The target is a bacteriocin immunity protein from Lactobacillales.

Target sequence: MYFLKDTKKKEAIREISLLVNYLESRDDKSSGLLDIIDVLKQVYKNLEDAKNPEALLNKLINYIRSVAMQYKIHFPSKEEKLIIDLEVLGQRAGLNGRYMADFSDKSQFYSLLENIPRHN

Starting nanobody, numbered sequentially along the chain: EVQLVESGGGLVQAGGSLGLSCSASGLDFELYRMGWYRQAPGKQREFVARINLVDITKYADTVKGRFTISRDNAKNTVYLQMNSLKPEDTAVYYCSSENIIGEYYWGQGTLVTVSS

Here is the predicted structure of the unmutated complex.
Amino acid sequence: MYFLKDTKKKEAIREISLLVNYLESRDDKSSGLLDIIDVLKQVYKNLEDAKNPEALLNKLINYIRSVAMQYKIHFPSKEEKLIIDLEVLGQRAGLNGRYMADFSDKSQFYSLLENIPRHN
Amino acid sequence: EVQLVESGGGLVQAGGSLGLSCSASGLDFELYRMGWYRQAPGKQREFVARINLVDITKYADTVKGRFTISRDNAKNTVYLQMNSLKPEDTAVYYCSSENIIGEYYWGQGTLVTVSS
Repeated sequence: MYFLKDTKKKEAIREISLLVNYLESRDDKSSGLLDIIDVLKQVYKNLEDAKNPEALLNKLINYIRSVAMQYKIHFPSKEEKLIIDLEVLGQRAGLNGRYMADFSDKSQFYSLLENIPRHN
Repeated sequence: EVQLVESGGGLVQAGGSLGLSCSASGLDFELYRMGWYRQAPGKQREFVARINLVDITKYADTVKGRFTISRDNAKNTVYLQMNSLKPEDTAVYYCSSENIIGEYYWGQGTLVTVSS
């Protein structure tokens, strides 16, 4: 029944919104952190109409973890909880463990018609 | 349809206090950053205070220590407590809402007049 998916979409939208608010409140933001914020906002925009929202959330979490590792970004416990909750929502995607090398590609969240914000 | 309705404006003497509220409908209130702006006659609208989804607040320098913003998600309402009011605080006060992708909504405003 599709209404279970709508409940999970609403939960994901809430957690993405909270996470963006925490990250934007930091005084010092690396280009990696700014990219994470952009991707969170892009997923927020696209999640409602996503054909496979669990796969989109999985891609989001893989992106966040990969970029955070690259830029040595630390998430305090409040932010980490939100990321874990989103990770649980995405775990049914069936794409786990594939193509780890491309997880940090920002363009995967944008259509060909969209401009990709740059922070370098 | 999103509606923001301010209330609590009026005439108050300098040094007095006034509480404003803004009731929101037609939006998922907990997902919005809420704020207050004001516009005095002949001037540009200026930022007063905001409170985000995680209760982090910001204030204009001219109101710090005198004004307090708060929110009640259960009532879909944001508040502005204004203390130690000055004639310079005379303005129409507007409630605002903004989501994380920059979509804005405005109320129609409530007039606050501070007499000397």

All structures and outcomes here are computed rather than measured, so read every effect on binding as a prediction.

What happens when the binder's CDR2 loop receives N52Q and L53R together?

The pair is predicted to be severely damaging. In the starting binder, N52 rests against target N21, and L53 covers target S17, L18 and N21. The variant cannot be placed reliably on the target, so its contacts are unknown. A long, charged arginine may suit the surface around target L18 poorly, but neither substitution is tested alone. The starting design remains the parent sequence.

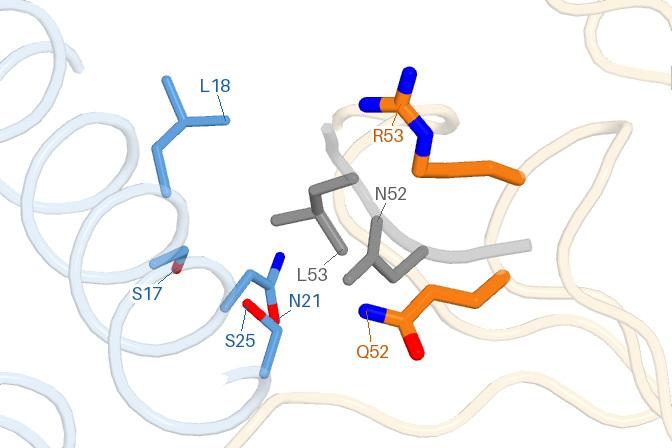
N52Q and L53R are shown with old side chains in gray, new ones in orange, and target S17, L18, N21 and S25 in blue. Here and below, any dashes link polar atoms that lie close in one sampled model; a bond that most other predictions lack is treated as absent in the text.

How does the binder fare with N52Y and L53I at the same positions?

This variant is predicted to be advantageous. Y52 reaches target S25 as well as N21, while I53 keeps the leucine's contacts and adds a backbone hydrogen bond to target N21. Elsewhere, binder R33 gains a salt bridge with target E24, and binder K58 meets target S25 and hydrogen-bonds to its backbone. The broader coverage of this helix may explain the gain. Both substitutions enter the parent sequence.

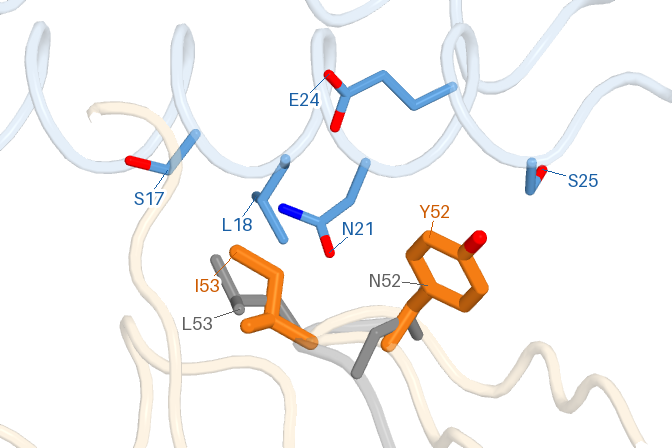
N52Y and L53I appear beside target S17, L18, N21, E24 and S25.

What follows from combining I56N in CDR2 with N99F in CDR3?

The prediction is a strongly damaging effect. Binder I56 lies against target Y22 and S25, whereas N56 hydrogen-bonds to the serine and leaves the aromatic ring. F99 settles against target Y44, which N99 only grazed, and binder R33 gains contact with target N21. However, binder Y52 loses target S25, V54 loses target L18, and I53 loses its backbone hydrogen bond. The loosening of CDR2 seems to outweigh the additions, and neither substitution is kept.

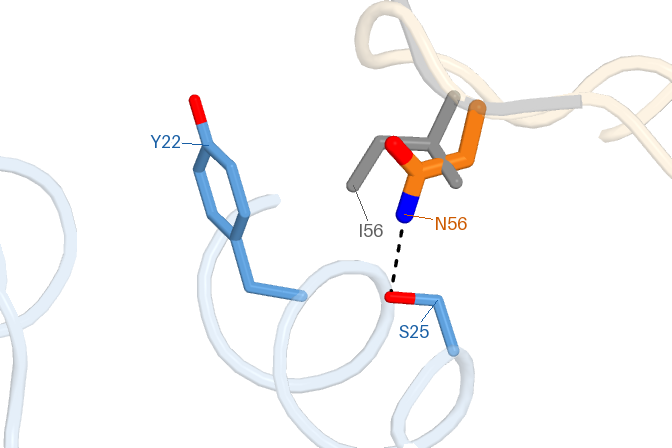
I56N is shown with target Y22 and S25.

How do Y52H and I53Q, both in CDR2, compare with the parent sequence?

Together they are predicted to be damaging. Both new residues hydrogen-bond to target N21, as does binder R33. Yet H52 lacks the tyrosine's contact with target S25, and Q53 gives up the isoleucine's fit against target S17, L18 and N21. Binder I56 also parts from target Y22, and K58 from target S25. Extra bonds to one asparagine apparently cannot repay these losses, so Y52 and I53 stay.

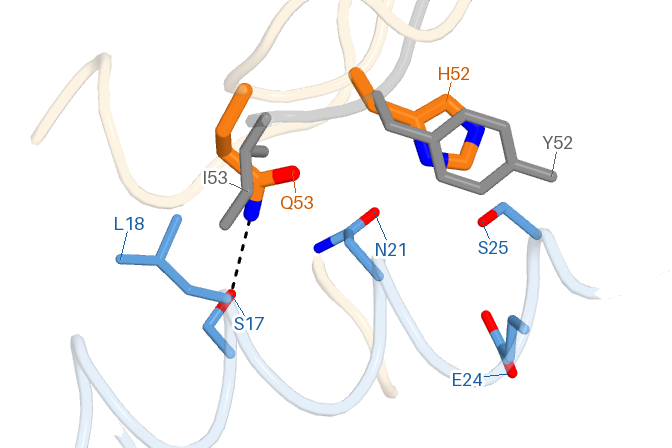
Y52H and I53Q are drawn with target S17, L18, N21, E24 and S25.

What is the effect of I100A in CDR3?

This single substitution is predicted to be highly damaging. Binder I100 spans two target helices, touching S17 and V20 on one and Y44 on the other. Alanine still meets target S17 and Y44 but no longer reaches V20. Its lone methyl group probably leaves a largely hydrophobic space underfilled. The parent sequence keeps I100.

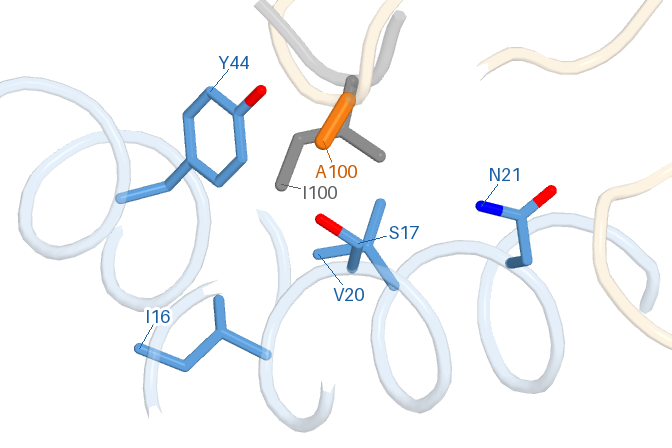
I100A appears among target I16, S17, V20, N21 and Y44.

What if CDR2 carries Y52K and I56L?

A heavily damaging result is predicted. Y52 lies against target N21 and S25, but K52 only brushes N21. Likewise, I56 contacts target Y22 and S25, but L56 merely skims S25. Binder I53 and K58 lose their hydrogen bonds, and V54 loses target L18. The whole loop appears to sit less snugly, although the blame cannot be divided between the substitutions. Both are dropped.

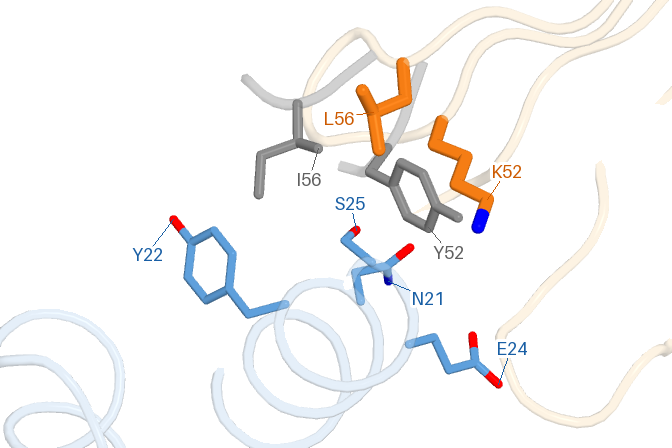
Y52K and I56L are shown near target N21, Y22, E24 and S25.

How does the binder respond to two threonines, I53T in CDR2 and I101T in CDR3?

They are predicted to be tolerated, with little overall change. T53 loses target S17 and L18, but keeps the backbone hydrogen bond to target N21 and adds another bond to that residue. T101 touches target Y44 and K45, as I101 does. Threonine branches at the beta carbon like isoleucine, which may preserve enough of the shape at 101. With no gain, the parent sequence stands.

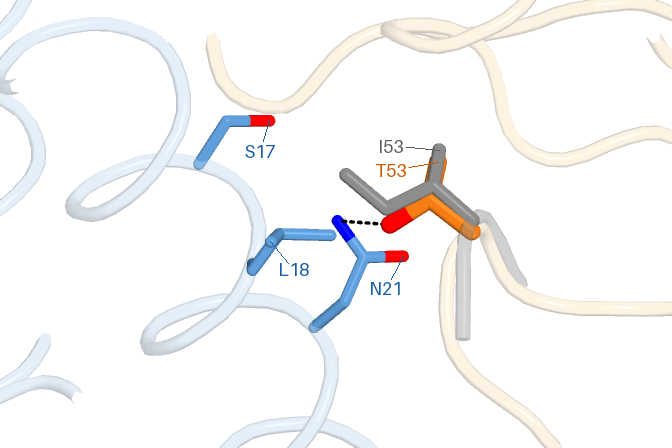
I53T is drawn beside target S17, L18 and N21.

What does exchanging one positive side chain for another, K58R, do in CDR2?

Arginine is predicted to be tolerated here. It retains the lysine's hydrogen bond to the backbone of target S25, while losing the close fit against that serine and a salt bridge with target D27. The unchanged outcome suggests that those two contacts contribute little. K58 remains in the parent sequence.

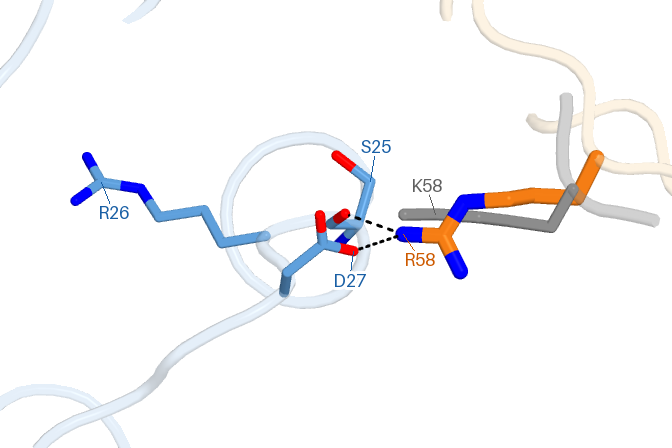
K58R appears with target S25, R26 and D27.

What comes of Y52N, which returns this CDR2 position to its starting residue?

The reversal is predicted to be advantageous. Where tyrosine leans on target N21 and S25, asparagine hydrogen-bonds to both and stays close against N21. A compact amide plausibly suits these polar partners, even though binder I56 loses target Y22 and K58 loses target S25. N52 is carried forward. The parent sequence now differs from the start only by L53I, so the earlier gain did not require the tyrosine.

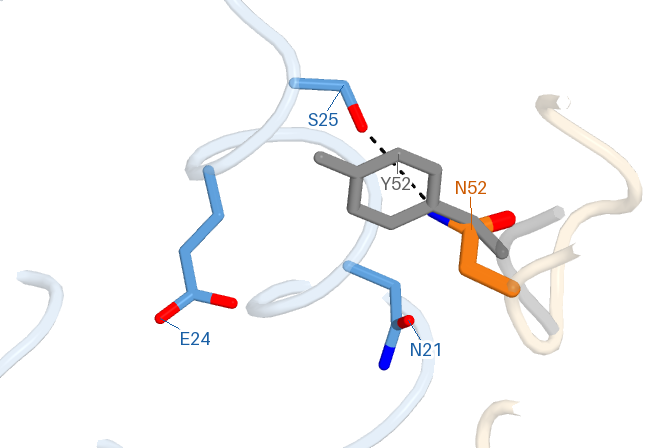
Y52N is shown alongside target N21, E24 and S25.

How does I100L, a swap between isomers in CDR3, turn out?

It is predicted to be severely damaging. Leucine touches the same target residues as isoleucine does in this parent sequence: S17, V20, K41 and Y44. The only loss is between binder I101 and target K41, so the contacts hardly explain the size of the effect. The site may depend on exactly where the side chain branches. I100 is retained.

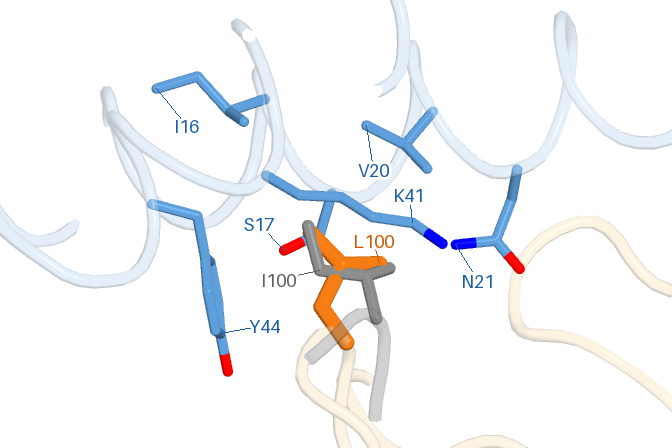
I100L is drawn among target I16, S17, V20, N21, K41 and Y44.

What happens when V54I adds a carbon to a CDR2 side chain?

The larger residue is predicted to be tolerated, leaving the design about level. V54 contacts target L18, N21 and Y22, and I54 keeps the latter two. Binder N52 loses its snug fit with target N21 and its hydrogen bond to target S25, and binder I56 also leaves that serine. Meanwhile binder I101 gains target K45, perhaps offsetting some of this. The parent sequence keeps valine.

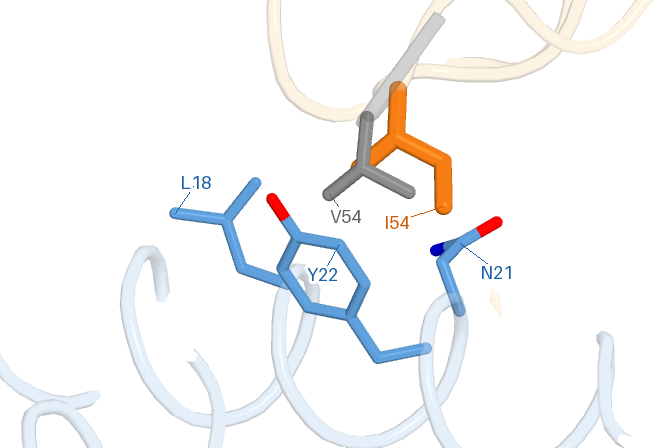
V54I appears next to target L18, N21 and Y22.

What results from pairing I53G in CDR2 with Y104R in CDR3?

An advantageous effect is predicted. Glycine only grazes target L18 and N21, giving up the isoleucine's side-chain contacts and backbone hydrogen bond. Neither tyrosine nor arginine at 104 touches the target consistently, and the one gain is between binder I101 and target K45. These contacts do not readily explain the result. Glycine might let the loop settle differently, or arginine might act through overall charge, but neither is isolated. Both join the parent sequence.

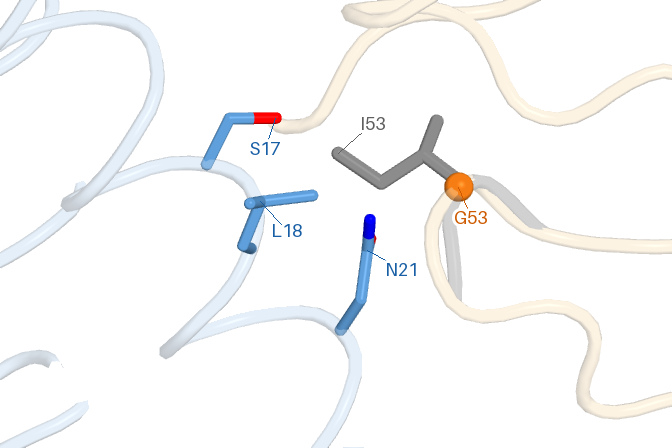
I53G is shown with target S17, L18 and N21.

How does L31N in CDR1 affect the design?

This substitution is predicted to be tolerated. L31 rests on target I13 and R14, whereas N31 makes only glancing contact with target I13, R14, S17 and Y44. Since little changes overall, a hydrophobic side chain seems optional at this position. L31 stays in the parent sequence.

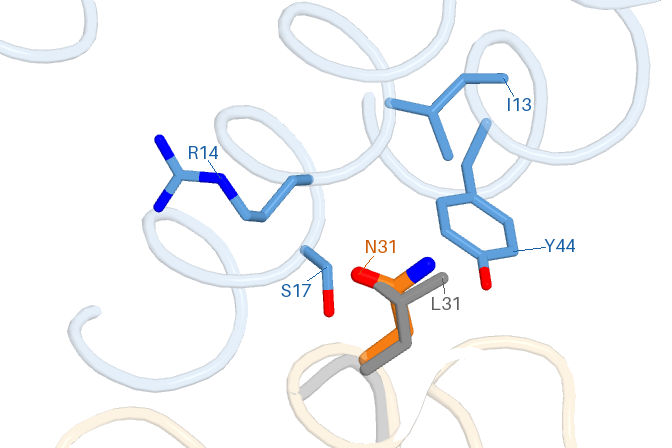
L31N is drawn near target I13, R14, S17 and Y44.

What if I56G in CDR2 accompanies I101D in CDR3?

The combination is predicted to be highly damaging. In the parent sequence, I56 touches target S25, and I101 lies against target K41, Y44 and K45. The variant yields no dependable arrangement of the complex. Aspartate might look like a partner for two lysines, but their long hydrocarbon stems and the tyrosine ring may favor an uncharged neighbor. Removing the side chain at 56 could also contribute. Neither substitution is adopted.

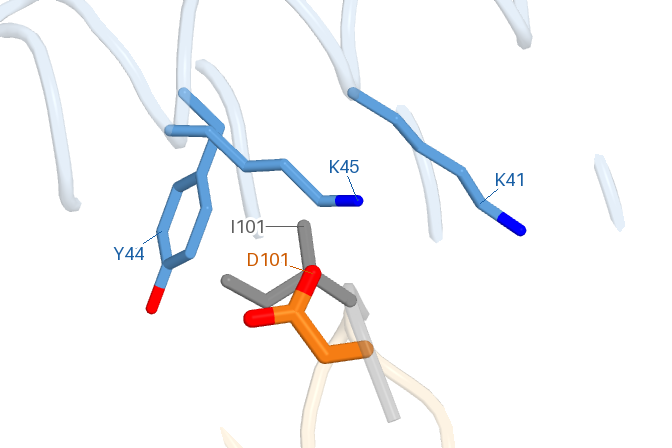
I101D appears beside target K41, Y44 and K45.

How do G53T in CDR2 and I100L in CDR3 behave together?

They are predicted to be strongly damaging. Beforehand, G53 lightly brushes target L18 and N21, while I100 fits among target S17, V20, K41 and Y44. Afterward, the binder's position is too uncertain to assign contacts. Leucine is the likelier cause, since it was very costly alone and T53 appeared in a tolerated variant. The parent sequence is unchanged.

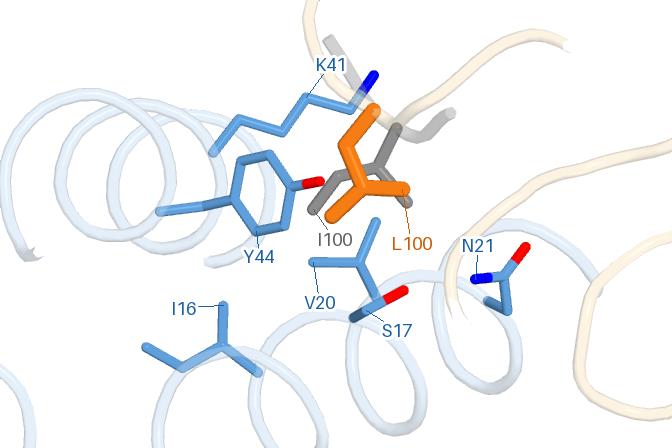
I100L is shown amid target I16, S17, V20, N21, K41 and Y44.

What is the outcome of changing two CDR3 neighbors with I100Y and I101D?

Here the prediction is severely damaging. The two isoleucines together cover target S17, V20, K41, Y44 and K45, and no trustworthy binding geometry emerges for their replacements. Tyrosine may crowd the space between the helices, while aspartate would be costly to shield from water. Their effects cannot be separated, and both isoleucines stay.

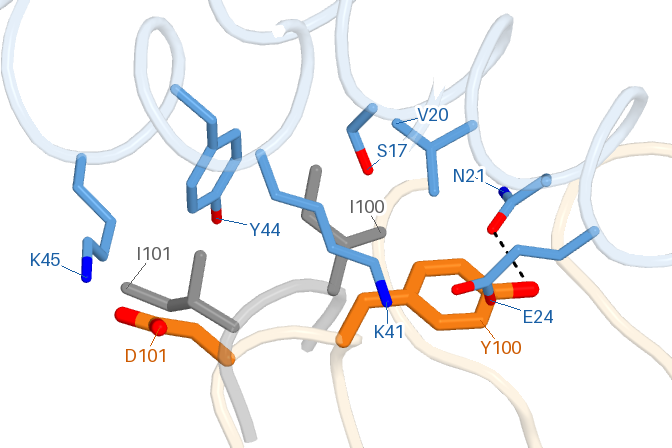
I100Y and I101D are drawn with target S17, V20, N21, E24, K41, Y44 and K45.

What does an aromatic side chain do in CDR3 when introduced by I101W?

Tryptophan is predicted to be heavily damaging. It keeps the isoleucine's contacts with target Y44 and K45 but loses K41, and neighboring binder I100 comes away from target S17 and V20. The bulky ring probably displaces I100 from its seat, so the substitution is not kept.

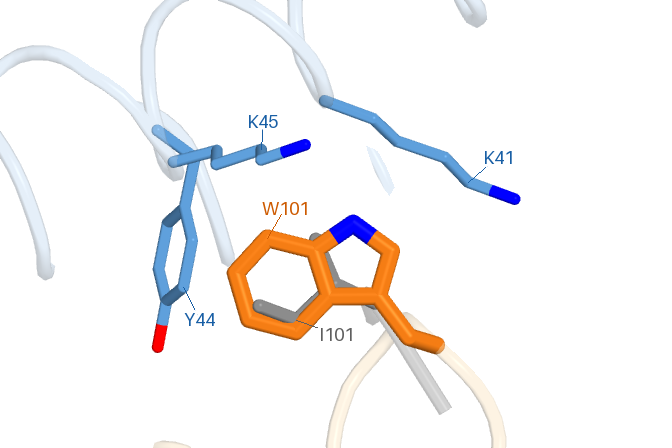
I101W appears with target K41, Y44 and K45.

The best design overall is the variant made by I53G and Y104R. It differs from the start by L53G and Y104R, a combination predicted to be strongly advantageous relative to the starting nanobody.

Final sequence: EVQLVESGGGLVQAGGSLGLSCSASGLDFELYRMGWYRQAPGKQREFVARINGVDITKYADTVKGRFTISRDNAKNTVYLQMNSLKPEDTAVYYCSSENIIGERYWGQGTLVTVSS

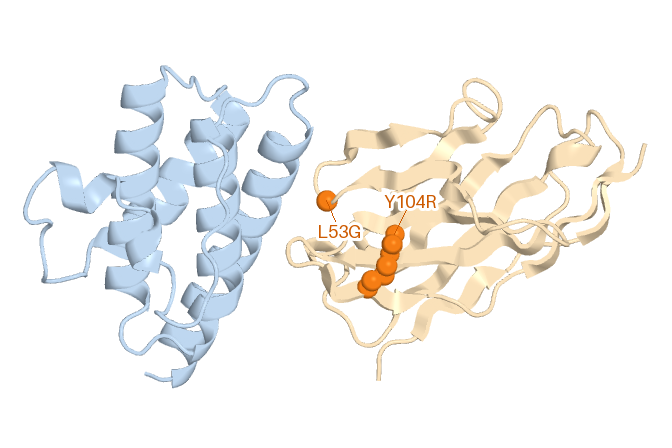
The whole final complex is shown with the target in pale blue, the binder in pale orange, and side chains that differ from the start as orange spheres.

The predictions favor a binder that sets two compact, branched CDR3 side chains against the target's helices. Position 100 is the most demanding: isoleucine fits among target S17, V20, K41 and Y44, and both alanine and leucine fall far short. At 101, isoleucine covers target K41, Y44 and K45, with threonine tolerated in a paired variant. Tryptophan at 101 is best avoided, as probably are aspartate there and tyrosine at 100, though those two appear only in combinations.

In CDR2, the models favor a small amide at 52 that hydrogen-bonds to target S25 and the backbone of N21. They also favor valine or isoleucine at 54 against target N21 and Y22, and isoleucine at 56 beside target S25. Every replacement at 56 fares badly, though always alongside another substitution. Position 53 accepts isoleucine and, together with R104, glycine, while the pairs that put longer polar residues at both 52 and 53 are disfavored. In CDR1, binder E30 forms a salt bridge with target R14 whose importance is untested, and position 31 has some latitude. Overall, the predictions favor preserving the close fit of I100 and I101 and the seating of CDR2 over adding bulk or hydrogen bonds at their expense.